Tuning a nanobody against a pyruvate dehydrogenase subunit

The target, from the dihydrolipoyllysine-residue acetyltransferase component of a bacterial pyruvate dehydrogenase complex: MKKKILAAFEGEIEKASISFWYVKEGDTIEKDKPLVEFVTDKTSFTYVSPFDCKIVKIFSPEGDDVLSGQEIAEVEII

The starting binder, a 118-residue nanobody: QVQLVESGGGLVQAGGSLRLSCAASGSTSSLYSMGWYRQAPGKERELVAAISRGSGYTYYADSVKGRFTISRDNAKNTVYLQMNSLKPEDTAVYYCAAYDSSVRELYWGQGTQVTVSS

This is the structural model for those sequences.
Amino acid sequence: MKKKILAAFEGEIEKASISFWYVKEGDTIEKDKPLVEFVTDKTSFTYVSPFDCKIVKIFSPEGDDVLSGQEIAEVEII
Amino acid sequence: QVQLVESGGGLVQAGGSLRLSCAASGSTSSLYSMGWYRQAPGKERELVAAISRGSGYTYYADSVKGRFTISRDNAKNTVYLQMNSLKPEDTAVYYCAAYDSSVRELYWGQGTQVTVSS
């Protein structure tokens, strides 16, 4: 089953940049392991995987700005 | 519950313009970003443009930068996509999407067809 990963931020944060991905397309990752690092003007934070899954496609490469709720990756649930 | 209704699609010659609208209704208070995705036949859906509620931050796909402009009217809970200098490769179904931060999910419209002929 394929699912989209949405950028989600705490508080009133509406925008962040992709600092780096901990995974690449084709990798598998367990739920709650580091998936992607976001950076804002004030801070950075680690977004963890919401699923045990395989990374099918990354839509937002490192350096891209993303908005809250933007689809940033596609995964296949294991 | 949120409903999104798109309008403004149609057939246009290359080089022309269209303006898409997406009106949100229902429980709109927790909607954050709104935007437009598109899906051409045989291709994956792609993000075209998005705009945040508060500060009005915008995102544009590289393929549309300089040609498309997203805007929003918060009083009407409506977003617009002004599409100028249209190319045949812009042909797709355009879907409005709105992010609900309270449930961390996207709501989707039904889509509106845009066809650009050469």

The site on the target takes in strand residues K4 and L6, the stretch from A7 to K15, and a second stretch from D64 to E74. It mixes acidic side chains with hydrophobic ones such as L6 and L67. The nanobody meets it with all three CDR loops and part of its framework. Residues are numbered sequentially along each chain, without an antibody numbering scheme.

Every structure and binding outcome here comes from computation rather than experiment. Each design mutates the running best, initially the starting nanobody, and is compared with it.

1. Does Y99S affect how the nanobody binds? It seems to: predicted binding weakens. Y99, in CDR3, rests against the target's L6, S68 and G69. Serine keeps a hydroxyl but gives up the ring, and the model cannot place this variant reliably. It is probably too short to cover that patch.

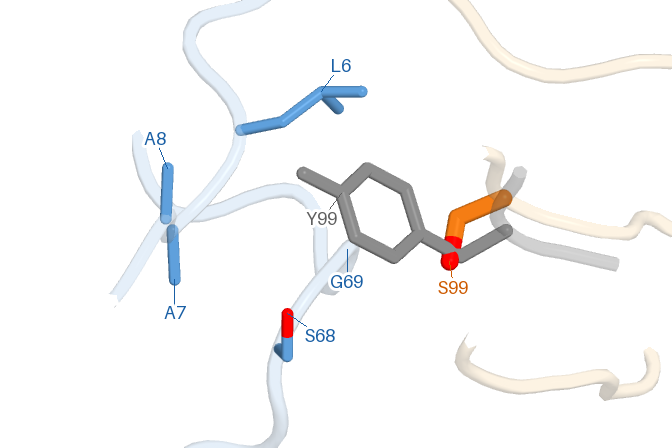
Y99S near target L6, S68 and G69, with the old side chain in gray, the new one in orange and target residues in blue. Each close-up shows one of several predicted models, with close polar atoms joined by dashes; the discussion ignores those that don't recur across predictions.

2. Would Y99F hurt the nanobody's grip? Yes, it is predicted to weaken binding. Phenylalanine keeps the ring and drops only the hydroxyl, yet the binding mode again becomes uncertain. The whole tyrosine seems to matter, though its contacts with target L6, S68 and G69 include no hydrogen bond to explain why.

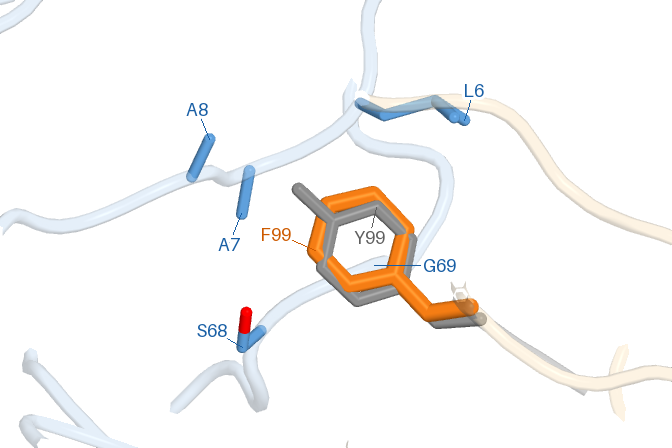
Y99F beside target L6, S68 and G69.

3. Suppose we swap in S52N. Is that an upgrade? No, it is a large downgrade in predicted binding. S52, in CDR2, touches and hydrogen-bonds to the target's E14, which the backbone of binder G54 and S55 also holds. Asparagine yields no trustworthy complex, perhaps because its longer side chain crowds this close-fitting cradle.

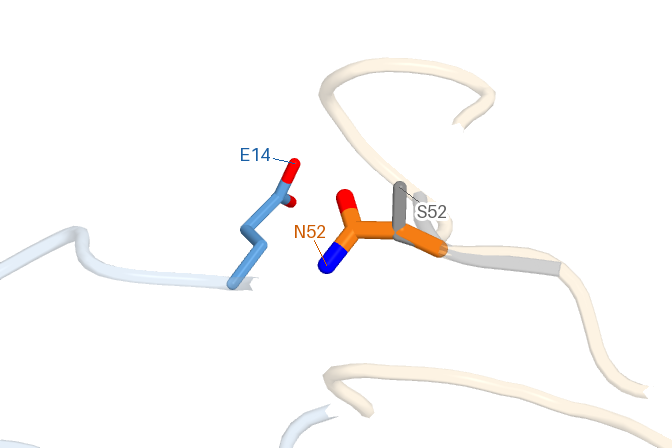
S52N near target E14, with the variant laid onto the earlier design's pose.

4. Imagine a version that differs from the running best only by R53K/L106H. How does its affinity compare? It is predicted to be far lower. R53, in CDR2, only grazes target E14, while L106, in CDR3, leans on target L6 and E71. The variant has no dependable pose. A polar histidine may suit that packing poorly, but the two mutations cannot be judged separately.

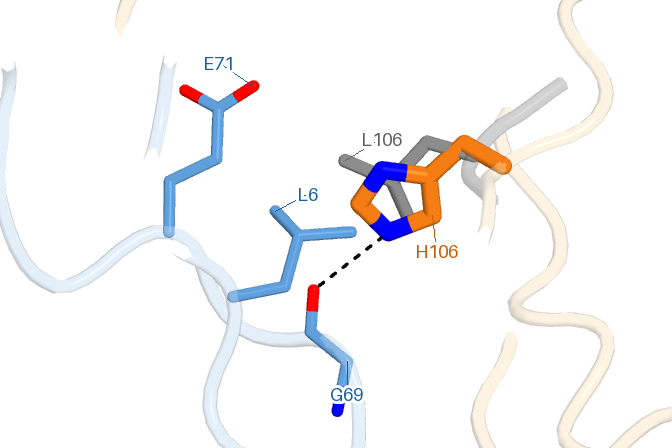
L106H beside target L6, G69 and E71.

5. Y59K: good idea or bad idea? Good idea, as predicted affinity rises. Tyrosine at this CDR2 position simply packs against target L67. Lysine keeps that contact, adds a salt bridge to D64 and hydrogen-bonds to the backbone of D65. Its long chain and charged tip seem well matched to a leucine flanked by acids. Around target E14, binder R53 and S55 gain hydrogen bonds while S52 loses its own. Y59K joins the running best.

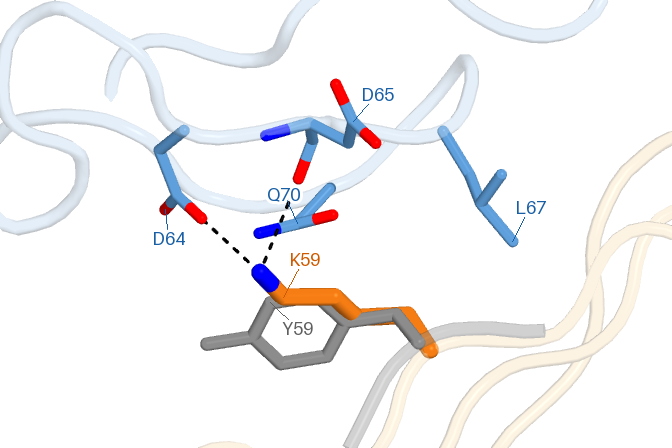
Y59K with target D64, D65, L67 and Q70.

6. Does S33A affect binding? It doesn't appear to in the prediction. S33, in CDR1, hydrogen-bonds to the backbone of target S68, whereas alanine merely brushes L67 and S68. That bond looks dispensable as long as the side chain stays small. With nothing gained, the running best keeps serine.

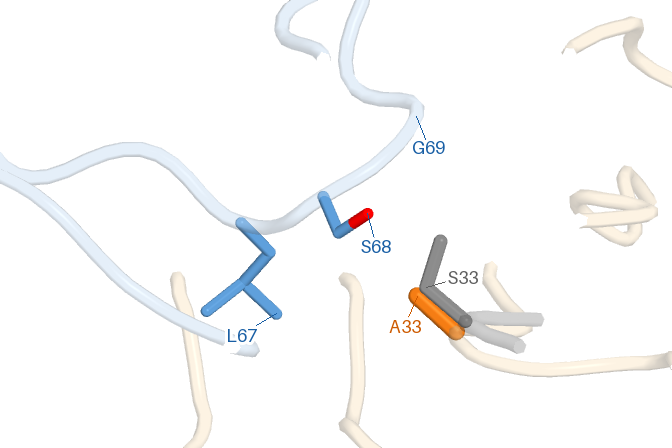
S33A next to target L67, S68 and G69.

7. Would A50M/R104G loosen the nanobody's hold? No, the pair is predicted to improve it. A50, in CDR2, hardly reaches target L67, while methionine packs against both L67 and Q70. In CDR3, glycine gives up R104's contact with target A8 and salt bridge to E10, leaving only a faint touch on L6. Binder R53 also loses its backbone bond to target E14, while Y57 gains packing there. This design alone cannot divide the credit, and both mutations carry forward.

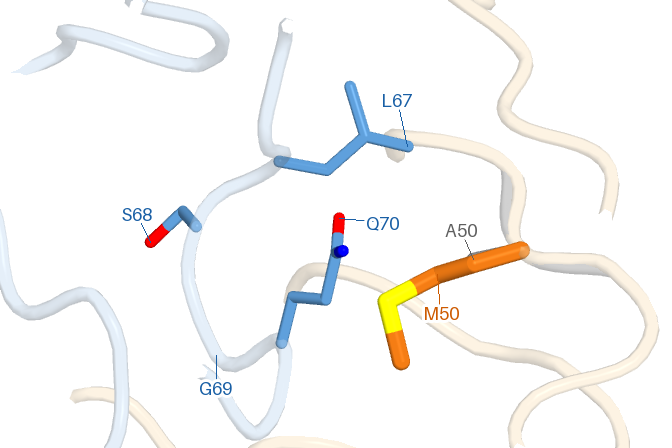
A50M with target L67, S68, G69 and Q70.

8. Suppose we now make G104R. Would that be an upgrade? Yes, the prediction calls it one. The restored arginine lies against target A8, hydrogen-bonds to the backbone of F9 and recovers the E10 salt bridge. This becomes the running best. It differs from design 5 only by A50M, so the methionine helps in its own right, probably by filling space that alanine leaves empty.

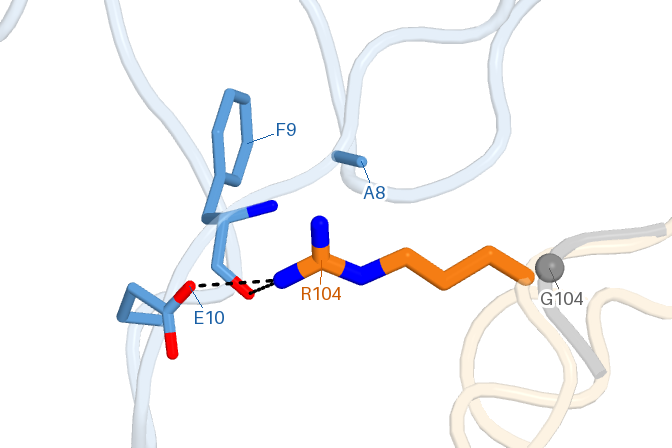
G104R beside target A8, F9 and E10.

9. Picture the running best with just K59Y. How does its affinity compare? The modelled affinity is much lower. Tyrosine packs on target L67 and Q70 but forfeits the D64 salt bridge and the D65 backbone bond. Further away, binder Y37 loses its hydrogen bond to target E71, and binder W108 its packing there. As in design 5, the charged tip appears to offer something a ring cannot.

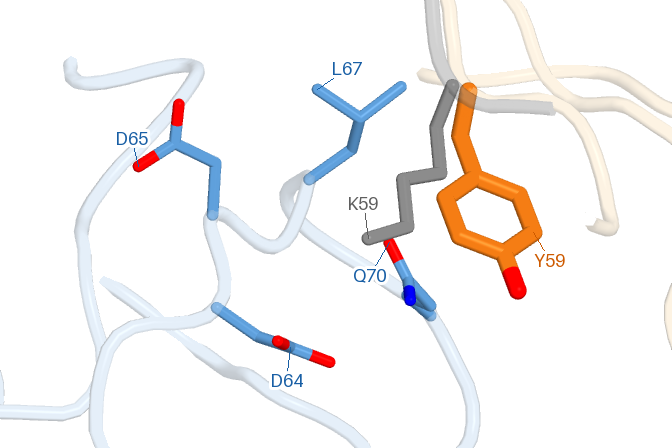
K59Y with target D64, D65, L67 and Q70.

10. Is S33Y a good or a bad idea? A bad one, with a steep drop in predicted binding. A bulky ring replaces the serine that bonds to target S68's backbone, and no convincing complex emerges. Since alanine is tolerated, lack of room is a likelier cause than the missing bond.

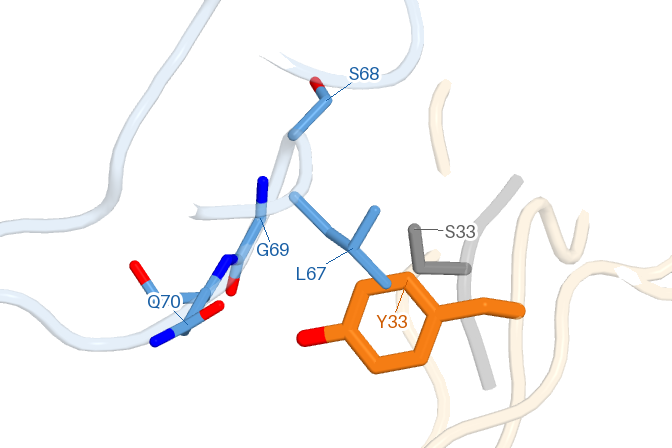
S33Y near target L67, S68, G69 and Q70.

11. Does L106P affect binding? It seems to: computed binding weakens sharply. Leucine touches both L6 and E71 on the target, but proline reaches only L6. Binder R104 also slips off target A8, and binder W108 off E71. Proline's shorter reach and constrained backbone may unsettle this end of CDR3.

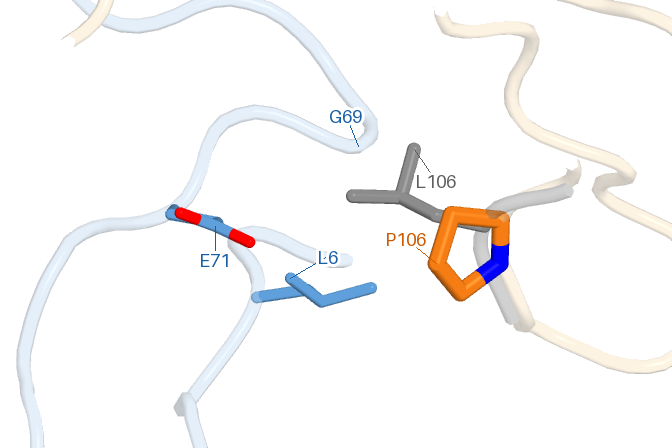
L106P beside target L6, G69 and E71.

12. Would Y99Q hurt the grip? Yes, and by a wide margin in the prediction. Glutamine stays against target S68 and G69 and hydrogen-bonds to both, but loses tyrosine's contact with L6. Binder L106 and W108 come away from target E71, while R104 finds target Y47 and K59 finds Q70. The new contacts apparently cannot make up for the ring and the packing lost with it.

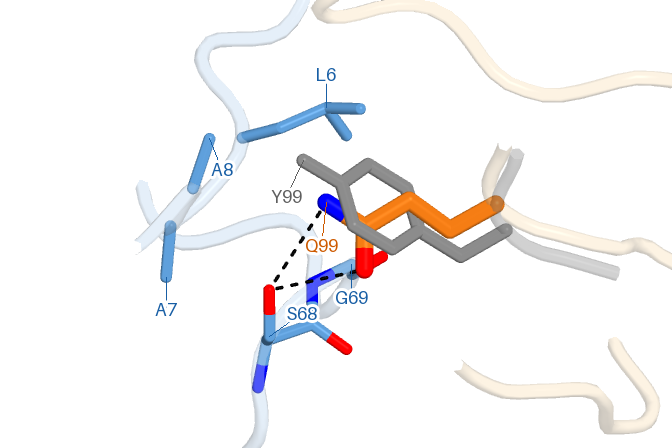
Y99Q near target L6, S68 and G69.

13. Say we put in S33V. Is that an upgrade? No, it is a predicted downgrade. Valine trades serine's bond to the target S68 backbone for packing on L67 and S68. Meanwhile, binder M50 loses contact with target L67 and G69, and binder S55 drops a hydrogen bond to E14. Even a modest branched side chain seems to displace its neighbors.

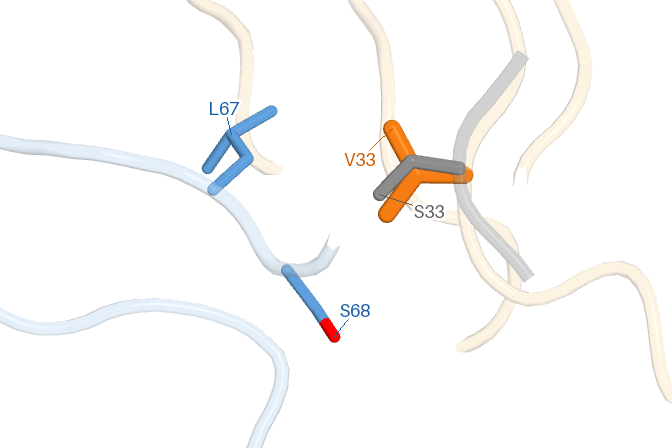
S33V beside target L67 and S68.

14. Imagine changing only R53L. Where does affinity land? Higher than the running best's, according to the model. Arginine and leucine both just skim target E14, so direct contacts do not explain the gain. The one new interaction is a hydrogen bond from binder Y32, in CDR1, to the backbone of target G11, which may reflect a small adjustment of the loops. R53L is carried forward.

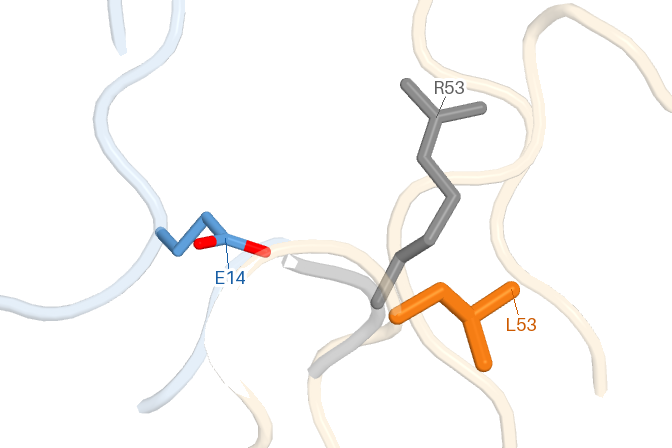
R53L near target E14.

15. S33Y, this time with L53 in place: good idea or bad? Bad idea, as predicted binding falls a long way. Tyrosine again replaces the serine bonded to target S68, and the model cannot settle on a pose. The change in CDR2 apparently makes no room for a ring here.

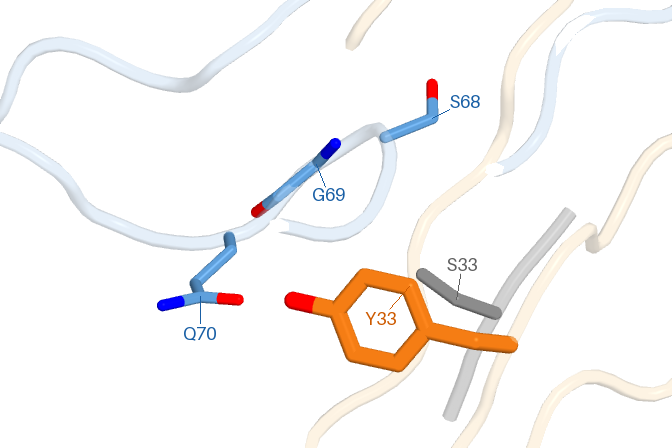
S33Y near target S68, G69 and Q70.

16. Does Y99K/L106F affect binding? It seems to: predicted binding is far weaker. Both original residues pack on target L6, with Y99 also covering S68 and G69, and L106 reaching E71. A charged lysine and a larger phenylalanine leave the complex without a reliable arrangement. Other losses at position 99 make lysine a suspect, but neither mutation is tested alone.

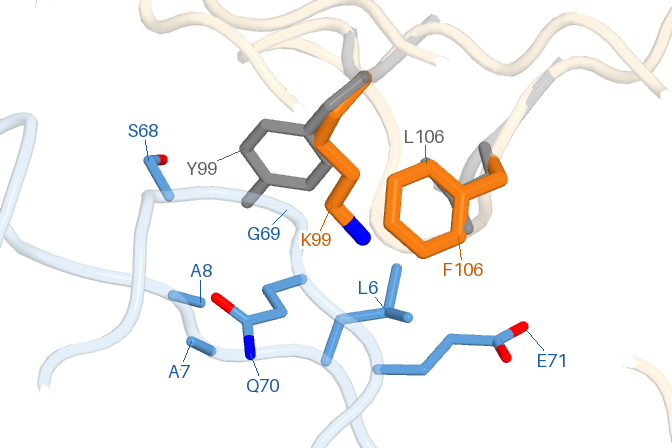
Y99K/L106F near target L6, S68, G69 and E71, with the variant laid onto the earlier design's pose.

The best overall is design 14, which carries A50M/R53L/Y59K. Its interface is modelled with confidence, and its predicted binding is far better than the starting nanobody's.

Its sequence: QVQLVESGGGLVQAGGSLRLSCAASGSTSSLYSMGWYRQAPGKERELVAMISLGSGYTKYADSVKGRFTISRDNAKNTVYLQMNSLKPEDTAVYYCAAYDSSVRELYWGQGTQVTVSS

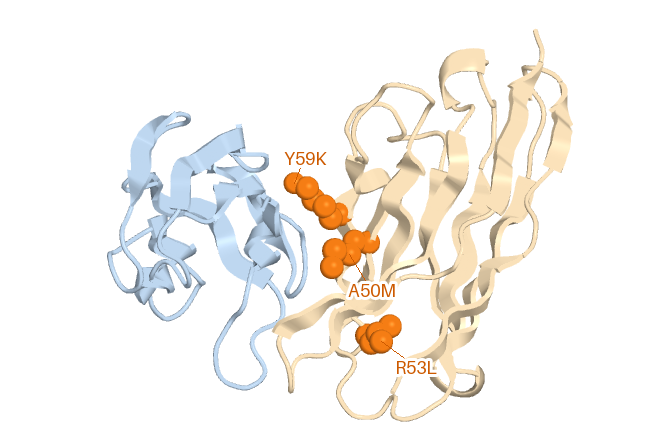
The final complex, with the target in pale blue, the binder in pale orange and side chains that differ from the start as orange spheres.

So what does this target want from a binder? The predictions favor positive charges that reach its acids: lysine at binder position 59 for D64, and arginine at 104 for E10. They favor packing from methionine at 50 against target L67, G69 and Q70, and from tyrosine at 99 and leucine at 106 around target L6. Near target E14, they prefer serine at binder position 52 and, for less clear reasons, leucine over arginine at 53. Position 33 should stay small, as serine or alanine. Framework residues Y37, R45 and L47 also hold target Q70 and E71, though none is varied here.

The predictions argue against valine or tyrosine at binder position 33, asparagine at 52, tyrosine at 59, glycine at 104 and proline at 106. They also discourage replacing Y99, even with something as similar as phenylalanine.